# A Minibinder for an Aquitalea PAAR Protein

Near the end of this target's chain, a proline juts from an exposed loop, with a valine and a second proline close behind it. Proline side chains are rigid and nonpolar, and they offer a binder something firm to lie against. The target is a PAAR domain-containing protein from Aquitalea; proteins of this family are known for capping the spike of the type VI secretion system. The binder is a minibinder of 91 residues. No experiment stands behind what follows: the structures are computed, and so is every effect on binding.

Target sequence: MSRYAIRQHDSLTGGGEVLDVIPDGPVVEGIGLSFVGGKAKCFRCGQVGTIVADGPRGSVGGLNGYTVALNNDLVMCHCPVPPRLLHSSTAWQVD

Starting design: MSLEEEVRRRAERFIREAERPRKVSLLAYESRFPVVRMDGPEPRALTFGNLSRRELRRVVREAIRVFRERGIEVEMWNEEEVLAVLLEPGD

Predicted structure:
């Protein structure tokens, strides 16, 4: 199954913004990749939540000790149903 | 396959991929979208989507059973809501 890497400023279902990037990490189409355990702001509930890996993600090696966030990972904010990350670029695909 | 078989299959995959966590948290948001979460520097979740009320009870019971069979503690984050789901009379 194909998953795509999440970059800083990518949105969430229901609105939001990915805040964190991998320190000294890869840049895809000019914007740094985010990571599992990083922060994202949910516009629905107004809280900053934590990115949580969900679902199969293939074999993606660690990047400076970080795991790349992928589309459809969860953001554990205060919403009744946690929002999911939405990719904006398809340039970095994970098997 | 049955719903319980699917829950078991997915829970066992989660346990293997998370390298056998000692504890997971079960969150039952609005009793329709259960989330099992392993905390840590690389947090992981197991989700089952939006469920009917009947499906929710079956999924939650089976997921808890699978984790406990593997010696993994299950902490209920919204304990009152989760217990309400588990203790409802069968419909």
């Amino acid at each position: 199954m194909s998953r795509y890497a999440i970059r800083q400023h990518d949105s969430l279902t229901g609105g939001g913004e990915v805040l964190d990037v991998i320190p000294d990490g890869p840049v895809v189409e000019g914007i740094g990749l985010s990571f599992v355990g990083g922060k994202a702001k949910c516009f629905r509930c107004g809280q900053v939540g934590t990115i949580v890996a969900d679902g199969p993600r293939g074999s993606v090696g660690g990047l400076n000790g970080y795991t790349v966030a992928l589309n459809n990972d969860l953001v554990m904010c205060h919403c009744p149903v946690p929002p999911r990350l939405l990719h904006s670029s398809t340039a970095w695909q994970v098997d | 396959m049955s719903l319980e078989e699917e829950v078991r299959r997915r829970a066992e995959r989660f346990i293997r991929e998370a390298e056998r966590p000692r504890k997971v948290s079960l969150l039952a948001y609005e009793s329709r979208f259960p989330v099992v979460r392993m905390d840590g520097p690389e947090p992981r979740a197991l989700t089952f989507g939006n469920l009917s009320r009947r499906e929710l009870r079956r999924v939650v019971r089976e997921a808890i059973r699978v984790f406990r069979e593997r010696g993994i503690e299950v902490e209920m984050w919204n304990e009152e809501e989760v217990l309400a789901v588990l203790l409802e009379p069968g419909d």

The distinctive proline is the target's Pro80, followed by Val81 and Pro82. In the starting design, the binder's Tyr29 rests against Pro80 and Pro82, and its Phe33 against Val81 and Pro82. Leu27 and Arg37 of the binder lie on the target's Met76. Further along, the binder's Pro43 sits against the target's Val36, Gly37 and Val52, and its backbone hydrogen-bonds with the backbone of Ala53, as does that of the binder's Ala45. Glu42 hydrogen-bonds to the target's Thr67, and Thr47 to Asp54 and Arg84. On helix 1, the binder's Arg13 leans on Pro56.

Each design below starts from the best design so far, and its mutations are kept only if it becomes the new best.

## 1. Proline 41 to glutamine

Binder residue 41 lies in the loop between strands 2 and 3. What happens when this rigid proline becomes a flexible, polar glutamine?

The design is less likely to bind, by the model, so proline stays. Before the mutation, Pro41 only grazes the target's Val36 and Gly37. Afterwards the model cannot place the complex reliably, so there are no new contacts to read. So slight a contact does not explain the drop.

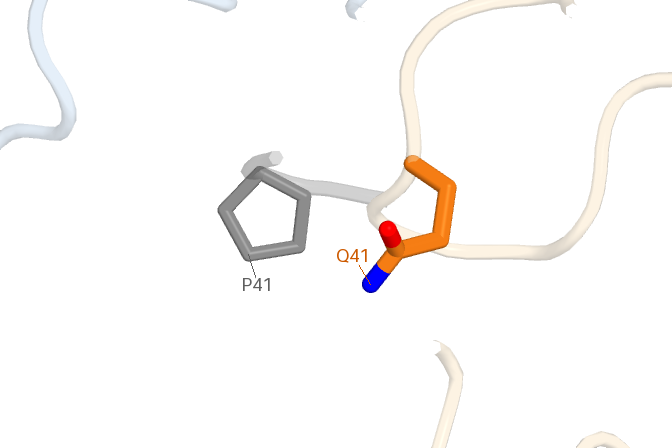
Close-up of proline 41 to glutamine laid onto the earlier design's pose, with the old side chain in gray and the new one in orange; target residues are blue in these close-ups, but none is near enough to be drawn here. Here and below, any dashes link polar atoms that lie close in one sampled model; a bond that most other predictions lack is treated as absent in the text.

## 2. Leucine 87 to glutamate

Residue 87 is on the binder's helix 3. How does the design respond when a nonpolar leucine there becomes a negatively charged glutamate?

It comes out ahead in the prediction and becomes the best design so far, so Glu87 is carried forward. Neither leucine nor glutamate makes a lasting contact with the target. Elsewhere, the binder's Leu27 loses its contact with Met76, and the binder's Arg44 comes near the target's Arg57, a pairing of like charges. Neither change looks helpful, so the contacts leave the gain unexplained.

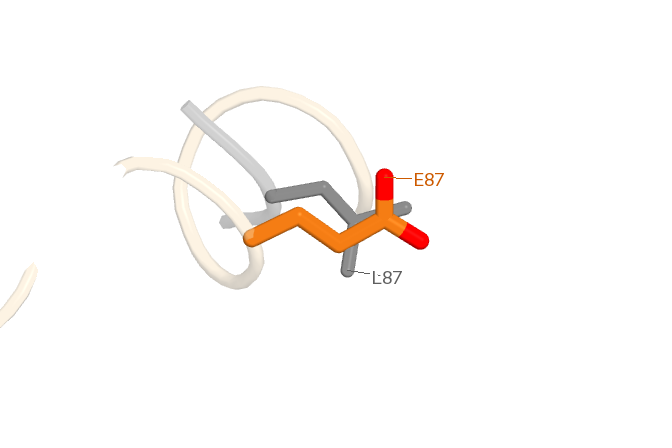
Close-up of leucine 87 to glutamate, with no target residue near enough to be drawn.

## 3. Proline 43 to glycine, with arginine 44 to histidine

These neighbors sit where the binder's loop runs into strand 3. What do the two mutations do together?

They are predicted to diminish binding greatly, and the best design so far is unchanged. Pro43 had rested against the target's Val36, Gly37 and Val52 and shared a backbone hydrogen bond with Ala53, while Arg44 had sat near the like-charged Arg57. The variant has no reliable pose. Glycine has no side chain to cover the nonpolar patch, which may be part of the cost, but the pair was tested as one and the blame cannot be divided.

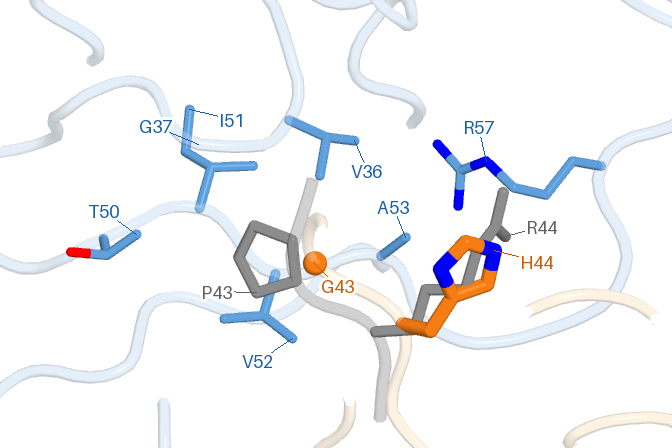
Close-up of proline 43 to glycine and arginine 44 to histidine laid onto the earlier design's pose, with the target's Val36, Gly37, Thr50, Ile51, Val52, Ala53 and Arg57.

## 4. Tyrosine 29 to arginine, with arginine 44 to glutamine

Tyr29 is on the binder's strand 1 and Arg44 on strand 3. If the first becomes a charged arginine and the second a neutral glutamine, is the design better or worse?

It is far less likely to bind, by the model, and both mutations are dropped. Tyr29 had lain across the target's Met76, Pro80 and Pro82, and Arg44 had been close to Arg57. With the changes, no trustworthy pose emerges. An aromatic ring suits prolines and a methionine better than a charged side chain does, so losing the tyrosine is a plausible cause, though the double mutation does not prove it.

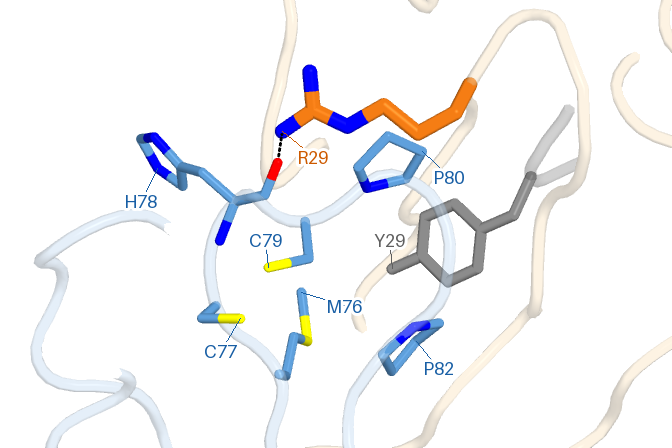
Close-up of tyrosine 29 to arginine, with the target's Met76, Cys77, His78, Cys79, Pro80 and Pro82.

## 5. Glutamate 42 to methionine

Glu42 is in the binder's loop, just before Pro43. Can a nonpolar methionine take its place?

The prediction puts this design behind, and glutamate remains. Glu42 both hydrogen-bonds to the target's Thr67 and rests against it. The methionine variant gives no pose clear enough to read. One likely reason is that methionine has no polar group to offer a polar threonine.

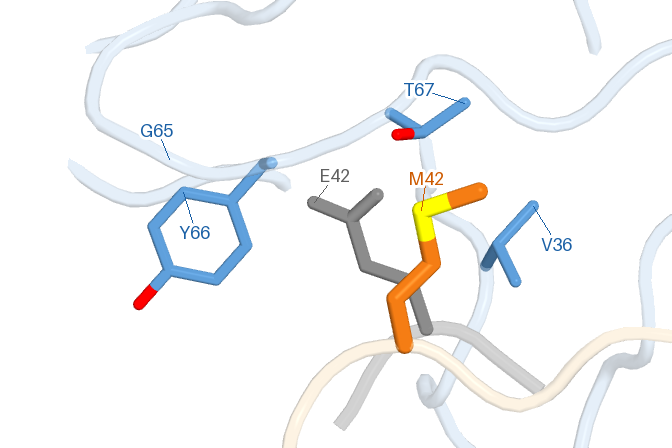
Close-up of glutamate 42 to methionine, with the target's Val36, Gly65, Tyr66 and Thr67.

## 6. Arginine 13 to methionine

Arg13 is on helix 1, away from the binder's strands. What follows from exchanging its charge for a nonpolar side chain?

Binding is predicted to diminish, so Arg13 is kept. The arginine only brushes the target's Pro56, and the methionine has no lasting contact. The whole pose shifts as well. Leu27 gains Met76 and Pro82, and Tyr29 gains Val81, while Phe33 loses Val81 and Thr47 loses its hydrogen bond to Arg84. Arg44 also moves away from Arg57. With gains and losses this mixed, the contacts do not settle why the design falls back.

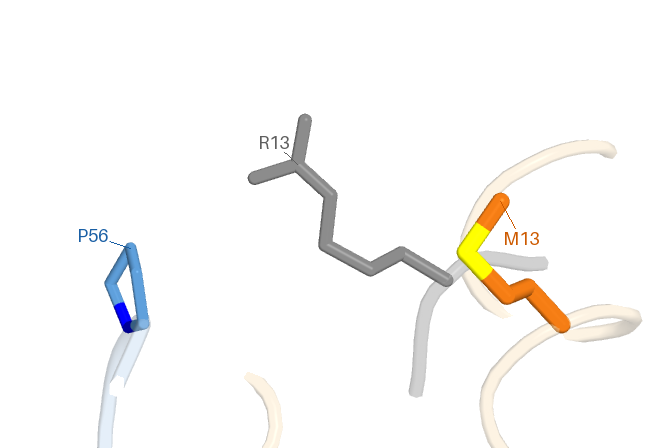
Close-up of arginine 13 to methionine, with the target's Pro56.

## 7. Proline 34 to tyrosine

Residue 34 is on the binder's strand 2, and the proline there makes no lasting contact. What does a large aromatic side chain do in its place?

It is predicted to boost binding greatly. This is the new best design so far, and Tyr34 is carried forward along with Glu87. The tyrosine rests against the target's Leu74 and Pro82, which the proline did not reach. The pose shifts much as it does with methionine 13: Leu27 gains Pro82, Tyr29 gains Val81, and the same contacts of Phe33, Arg44 and Thr47 are lost. Since that design fell behind, the shift alone is a poor explanation. The new aromatic contact is a better candidate, perhaps helped by the binder's Val36, which now meets the target's Val52.

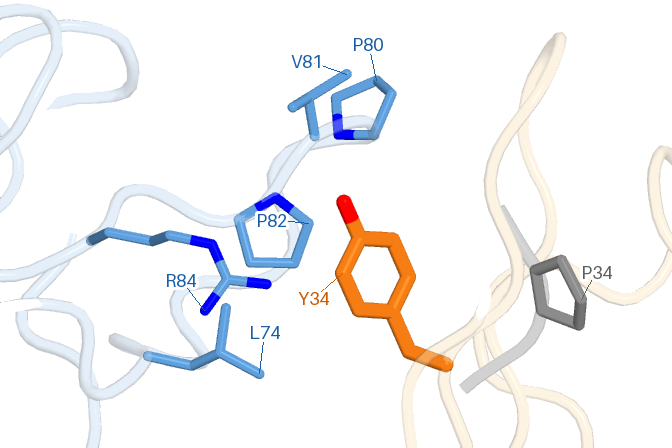
Close-up of proline 34 to tyrosine, with the target's Leu74, Pro80, Val81, Pro82 and Arg84.

## 8. Glutamate 42 to lysine, with alanine 45 to isoleucine

One mutation reverses a charge in the binder's loop, and the other enlarges a small side chain on strand 3. How does the pair fare?

It comes out far behind in the prediction, and neither change is kept. Glu42 had been touching the target's Val36 and Thr67, with a hydrogen bond to Thr67. Ala45 had lain against Asp54 while its backbone bonded with that of Ala53. The model finds no dependable pose for the variant, so it is unclear which mutation does the harm, or whether both do.

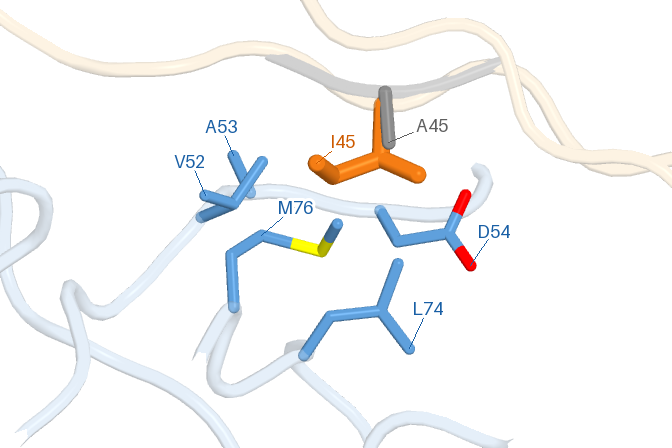
Close-up of alanine 45 to isoleucine laid onto the earlier design's pose, with the target's Val52, Ala53, Asp54, Leu74 and Met76.

## 9. Arginine 37 to leucine

Arg37 is on the binder's strand 2. In the best design so far it has no lasting contact with the target. Does a nonpolar leucine there change anything?

Yes: the design is less likely to bind, by the model, and arginine stays. Leucine makes no lasting contact either. The one recorded difference is elsewhere, where the binder's Trp77 no longer rests against the target's His78. That may contribute, but the contacts do not show how residue 37 would cause it.

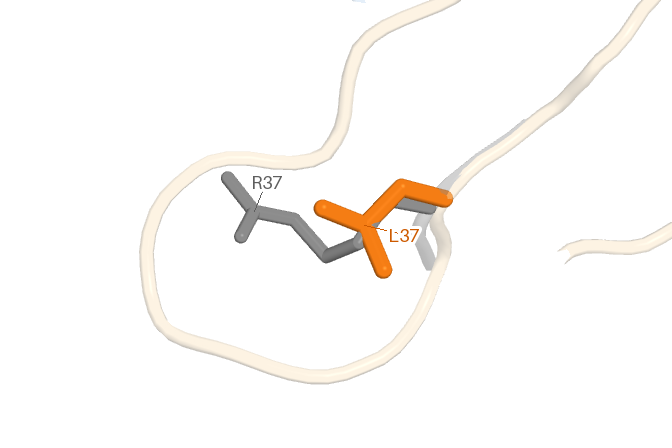
Close-up of arginine 37 to leucine, with no target residue near enough to be drawn.

## 10. Glutamate 42 to arginine

Here the binder's loop residue 42 changes from negative to positive, this time on its own. Where does that leave the design?

It comes out level with the best design so far, which is therefore kept. Glutamate's hydrogen bond to Thr67 is gone, and arginine merely skims the target's Val36, Gly65 and Thr67. The binder's Met38 gains a contact with Val52, which may make up for part of the loss. Evidently the hydrogen bond is not indispensable when a long polar side chain like arginine takes over.

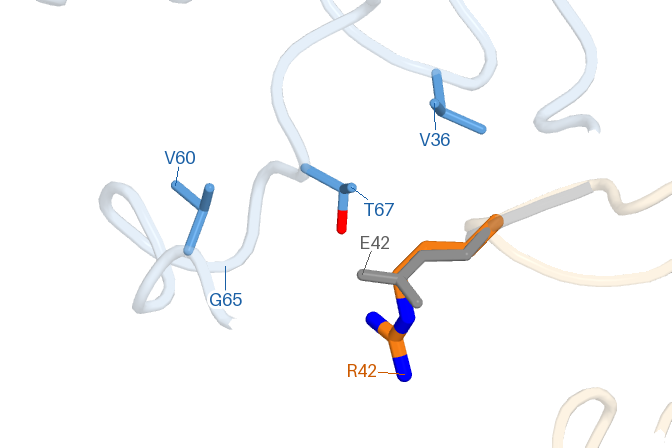
Close-up of glutamate 42 to arginine, with the target's Val36, Val60, Gly65 and Thr67.

## 11. Proline 41 to leucine

Glutamine was tried at this loop position earlier. What about leucine, which is nonpolar like the proline but more flexible?

The model sees next to no difference, so proline 41 remains. Both residues do no more than graze the target's Val36. An unchanged contact fits an unchanged prediction.

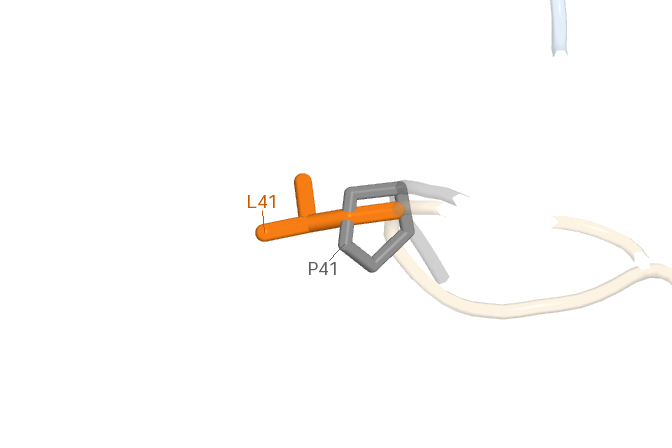
Close-up of proline 41 to leucine, with no target residue near enough to be drawn.

## 12. Leucine 27 to tyrosine, with methionine 38 to asparagine

Leu27 is on the binder's strand 1, and Met38 is in the loop after strand 2. What is the effect of making the first aromatic and the second polar?

The design is predicted to bind much less well, and both mutations are dropped. Tyr27 exchanges leucine's contact with Pro82 for one with Pro80, and its side chain hydrogen-bonds to the backbone of Pro80. Asn38, however, loses methionine's contacts with the target's Thr50 and Met76. The binder's Val36 also lets go of Val52 and Met76, Trp77 of His78, and Arg44 returns to the neighborhood of Arg57. A small polar side chain is a poor substitute beside Met76, which may account for some of the drop, but the two mutations are not separated here.

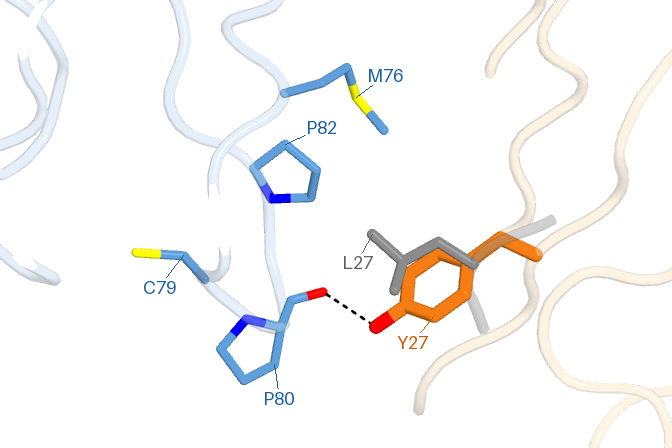
Close-up of leucine 27 to tyrosine, with the target's Met76, Cys79, Pro80 and Pro82.

## 13. Arginine 32 to glutamine, with threonine 47 to isoleucine

Arg32 is on the binder's strand 2 and Thr47 on strand 3. One loses its charge, the other its hydroxyl. What is the result?

The two designs are about equal in the prediction, and the best design so far is retained. Gln32 gives up arginine's contact with the target's Val81. Ile47 loses threonine's hydrogen bond to Asp54 but still rests against that residue. Glu42 loses its hydrogen bond to Thr67, and Ala45 its contact with Asp54. Why so many losses cost so little is not clear from the contacts, and a gain from one mutation could be hiding a cost from the other.

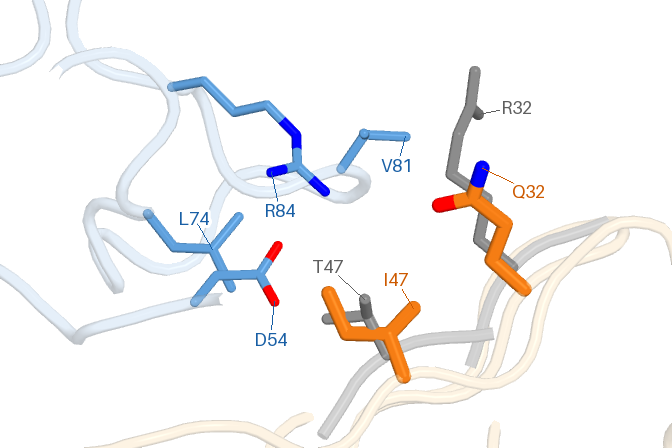
Close-up of threonine 47 to isoleucine and arginine 32 to glutamine, with the target's Asp54, Leu74, Val81 and Arg84.

## 14. Threonine 47 to serine

Serine keeps threonine's hydroxyl but lacks its methyl group. Is the hydroxyl enough at this position on strand 3?

Apparently not: this design falls behind in the prediction, and threonine is kept. The hydrogen bond to the target's Asp54 survives, but the side chain no longer rests against that residue. Met38 gains Val52, without rescuing the design. The missing methyl group is a reasonable explanation, and it agrees with isoleucine, which kept the packing, lost the hydrogen bond and came out level alongside glutamine 32.

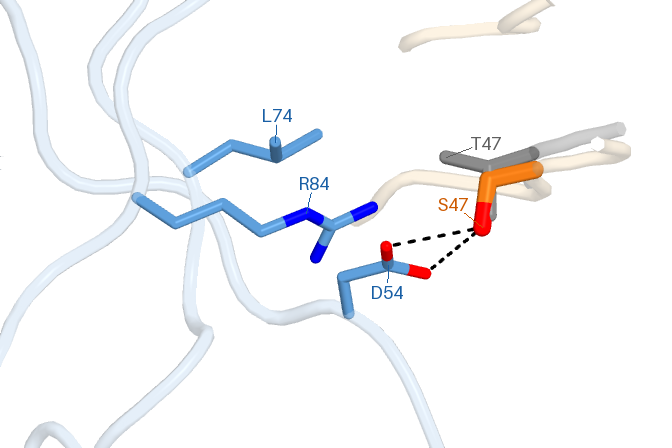
Close-up of threonine 47 to serine, with the target's Asp54, Leu74 and Arg84.

## 15. Glutamate 42 to aspartate

Aspartate has glutamate's negative charge on a shorter side chain. Does the length matter in this loop?

Hardly, by the model: the design is about as likely to bind as before, and glutamate stays. Aspartate keeps the hydrogen bond to the target's Thr67 but no longer rests against Val36 and Thr67. Keeping the charge and the hydrogen bond may be what offsets the smaller contact.

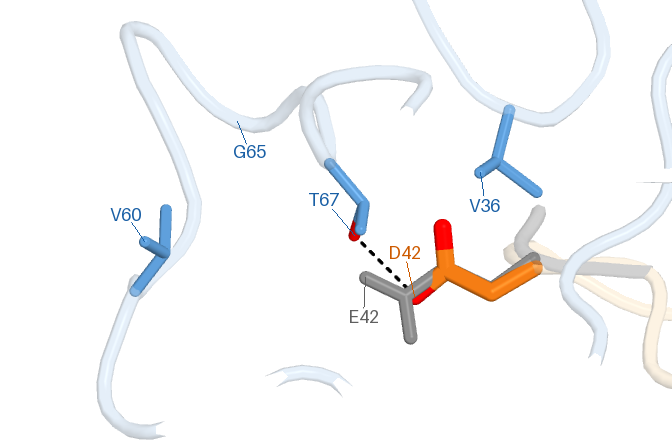
Close-up of glutamate 42 to aspartate, with the target's Val36, Val60, Gly65 and Thr67.

## 16. Proline 41 to lysine, with glycine 49 to leucine

The first mutation puts a positive charge in the binder's loop. The second gives a side chain to a glycine on strand 3. How do they do together?

The pair comes out ahead in the prediction. This becomes the best design so far, and Lys41 and Leu49 join Tyr34 and Glu87. Lys41 skims the target's Val36, just as proline did. Gly49 had no lasting contact, while Leu49 lightly touches Arg84. These are small changes for a plain gain, and neither mutation was tried alone, so the credit stays shared.

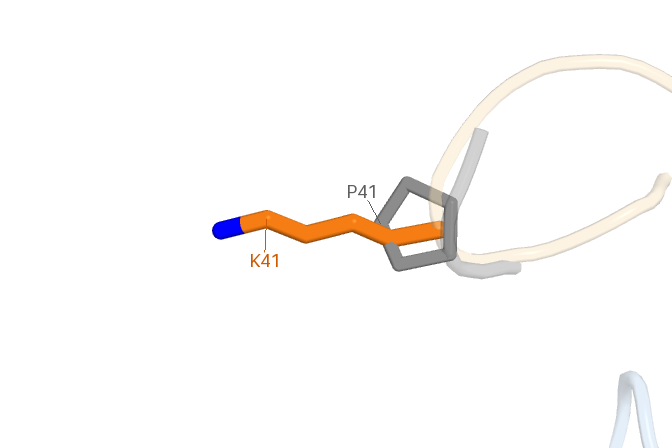
Close-up of proline 41 to lysine, with no target residue near enough to be drawn.

## 17. Methionine 38 to aspartate

Residue 38 returns, now by itself. What does a negative charge do in place of this loop methionine?

It makes the design far less likely to bind, by the model, so Met38 is kept. Methionine rests against the target's Thr50 and Met76, and aspartate holds on to neither. A small charged side chain is badly matched to nonpolar Met76, which is the likely reason. Asparagine lost the same contacts in its own, paired test.

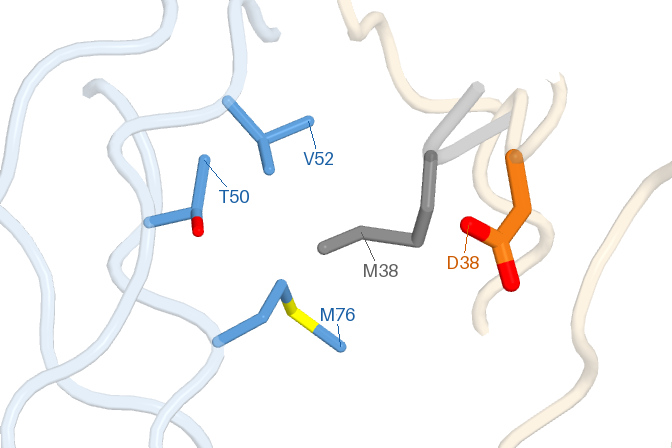
Close-up of methionine 38 to aspartate, with the target's Thr50, Val52 and Met76.

## 18. Tyrosine 34 to tryptophan, with arginine 44 to serine

Tryptophan is a larger aromatic than the tyrosine on strand 2, and serine is a small neutral replacement for Arg44 on strand 3. What becomes of the design?

Its predicted binding drops sharply, and both mutations are rejected. Trp34 still rests against the target's Pro82 but loses Leu74. Ser44 brushes Val52 and Ala53 just as arginine did. Around them, Tyr29 loses Pro80, Arg32 loses Val81, and Thr47 loses its packing against Asp54, while Leu27 gains Met76. Tryptophan's size may not fit where tyrosine does, but the serine was present too, so this remains a suspicion.

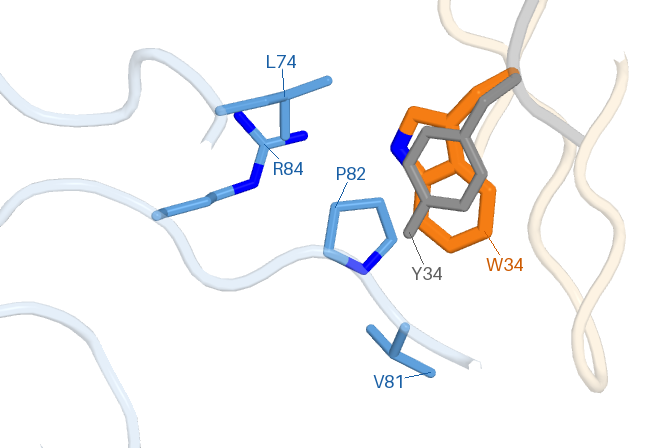
Close-up of tyrosine 34 to tryptophan, with the target's Leu74, Val81, Pro82 and Arg84.

## 19. Glutamate 42 to lysine

Lysine 42 was seen before only beside isoleucine 45. What does it do alone?

It is predicted to diminish binding greatly, and glutamate stays. Glutamate's contacts with the target's Val36 and Thr67, including the hydrogen bond, have no readable replacement, because the pose is again unreliable. Lysine alone is thus enough for a large drop, although isoleucine 45 may still have done harm of its own. Positive charge is not a sufficient explanation, since arginine came out level; the contacts do not show why the two differ.

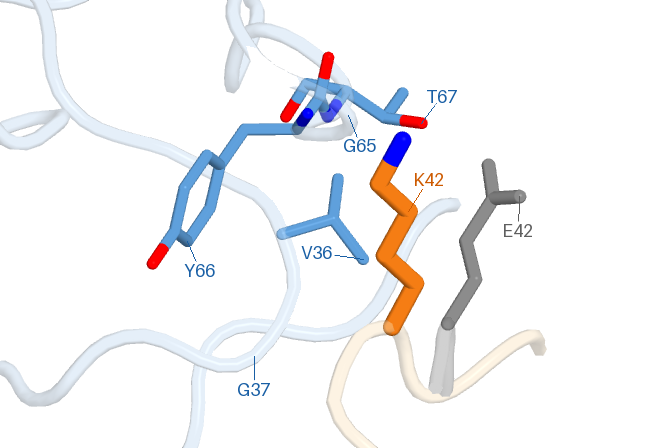
Close-up of glutamate 42 to lysine laid onto the earlier design's pose, with the target's Val36, Gly37, Gly65, Tyr66 and Thr67.

## The best design overall

The best design is the one that gained lysine 41 and leucine 49. It differs from the start by four mutations: proline 34 to tyrosine, proline 41 to lysine, glycine 49 to leucine and leucine 87 to glutamate. The model rates it far more likely to bind than the starting design, with a confidently predicted interface.

Final design: MSLEEEVRRRAERFIREAERPRKVSLLAYESRFYVVRMDGKEPRALTFLNLSRRELRRVVREAIRVFRERGIEVEMWNEEEVLAVLEEPGD

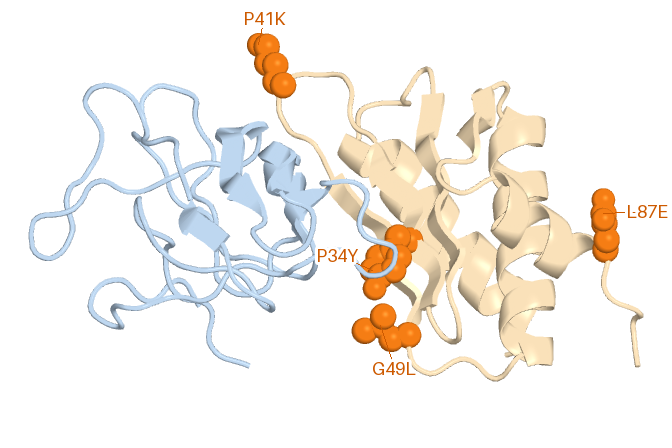
The whole final complex, with the target in pale blue, the binder in pale orange, and the side chains that differ from the start as orange spheres.

## What this target wants from a binder

The predictions favor a nonpolar and aromatic surface against the target's proline loop and its neighbors. The binder's Tyr34 has the clearest support: it reaches Leu74 and Pro82, and its arrival brought a large predicted gain. Tryptophan there looks risky, though it was tested only beside serine 44. Tyr29, against Pro80 and Val81, and Leu27, against Pro82, appear to belong to the same surface, but their replacements were tried only in pairs.

At position 38, the predictions favor a nonpolar side chain that can lie on Thr50 and Met76. Aspartate alone is heavily penalized, and asparagine fared badly in a pair. At position 47, a side chain that rests against Asp54 seems to matter more than the hydrogen bond, so threonine is preferred to serine, and isoleucine may be tolerated.

Position 42, beside Val36 and Thr67, suits glutamate or aspartate, and arginine is predicted to do about as well. Methionine is disfavored and lysine strongly so. Next to it, Pro43 covers Val36, Gly37 and Val52 and pairs its backbone with Ala53. Keeping it is prudent, although glycine was tested only together with histidine 44.

Some preferences have no visible cause at the interface. The predictions favor keeping Arg13 and Arg37 over methionine and leucine, and they favor glutamate over leucine at position 87. At position 41, leucine is neutral and glutamine unfavorable, while lysine did well only in company with leucine 49. What to avoid, above all, is placing charged or small polar side chains where the binder meets the target's prolines and Met76.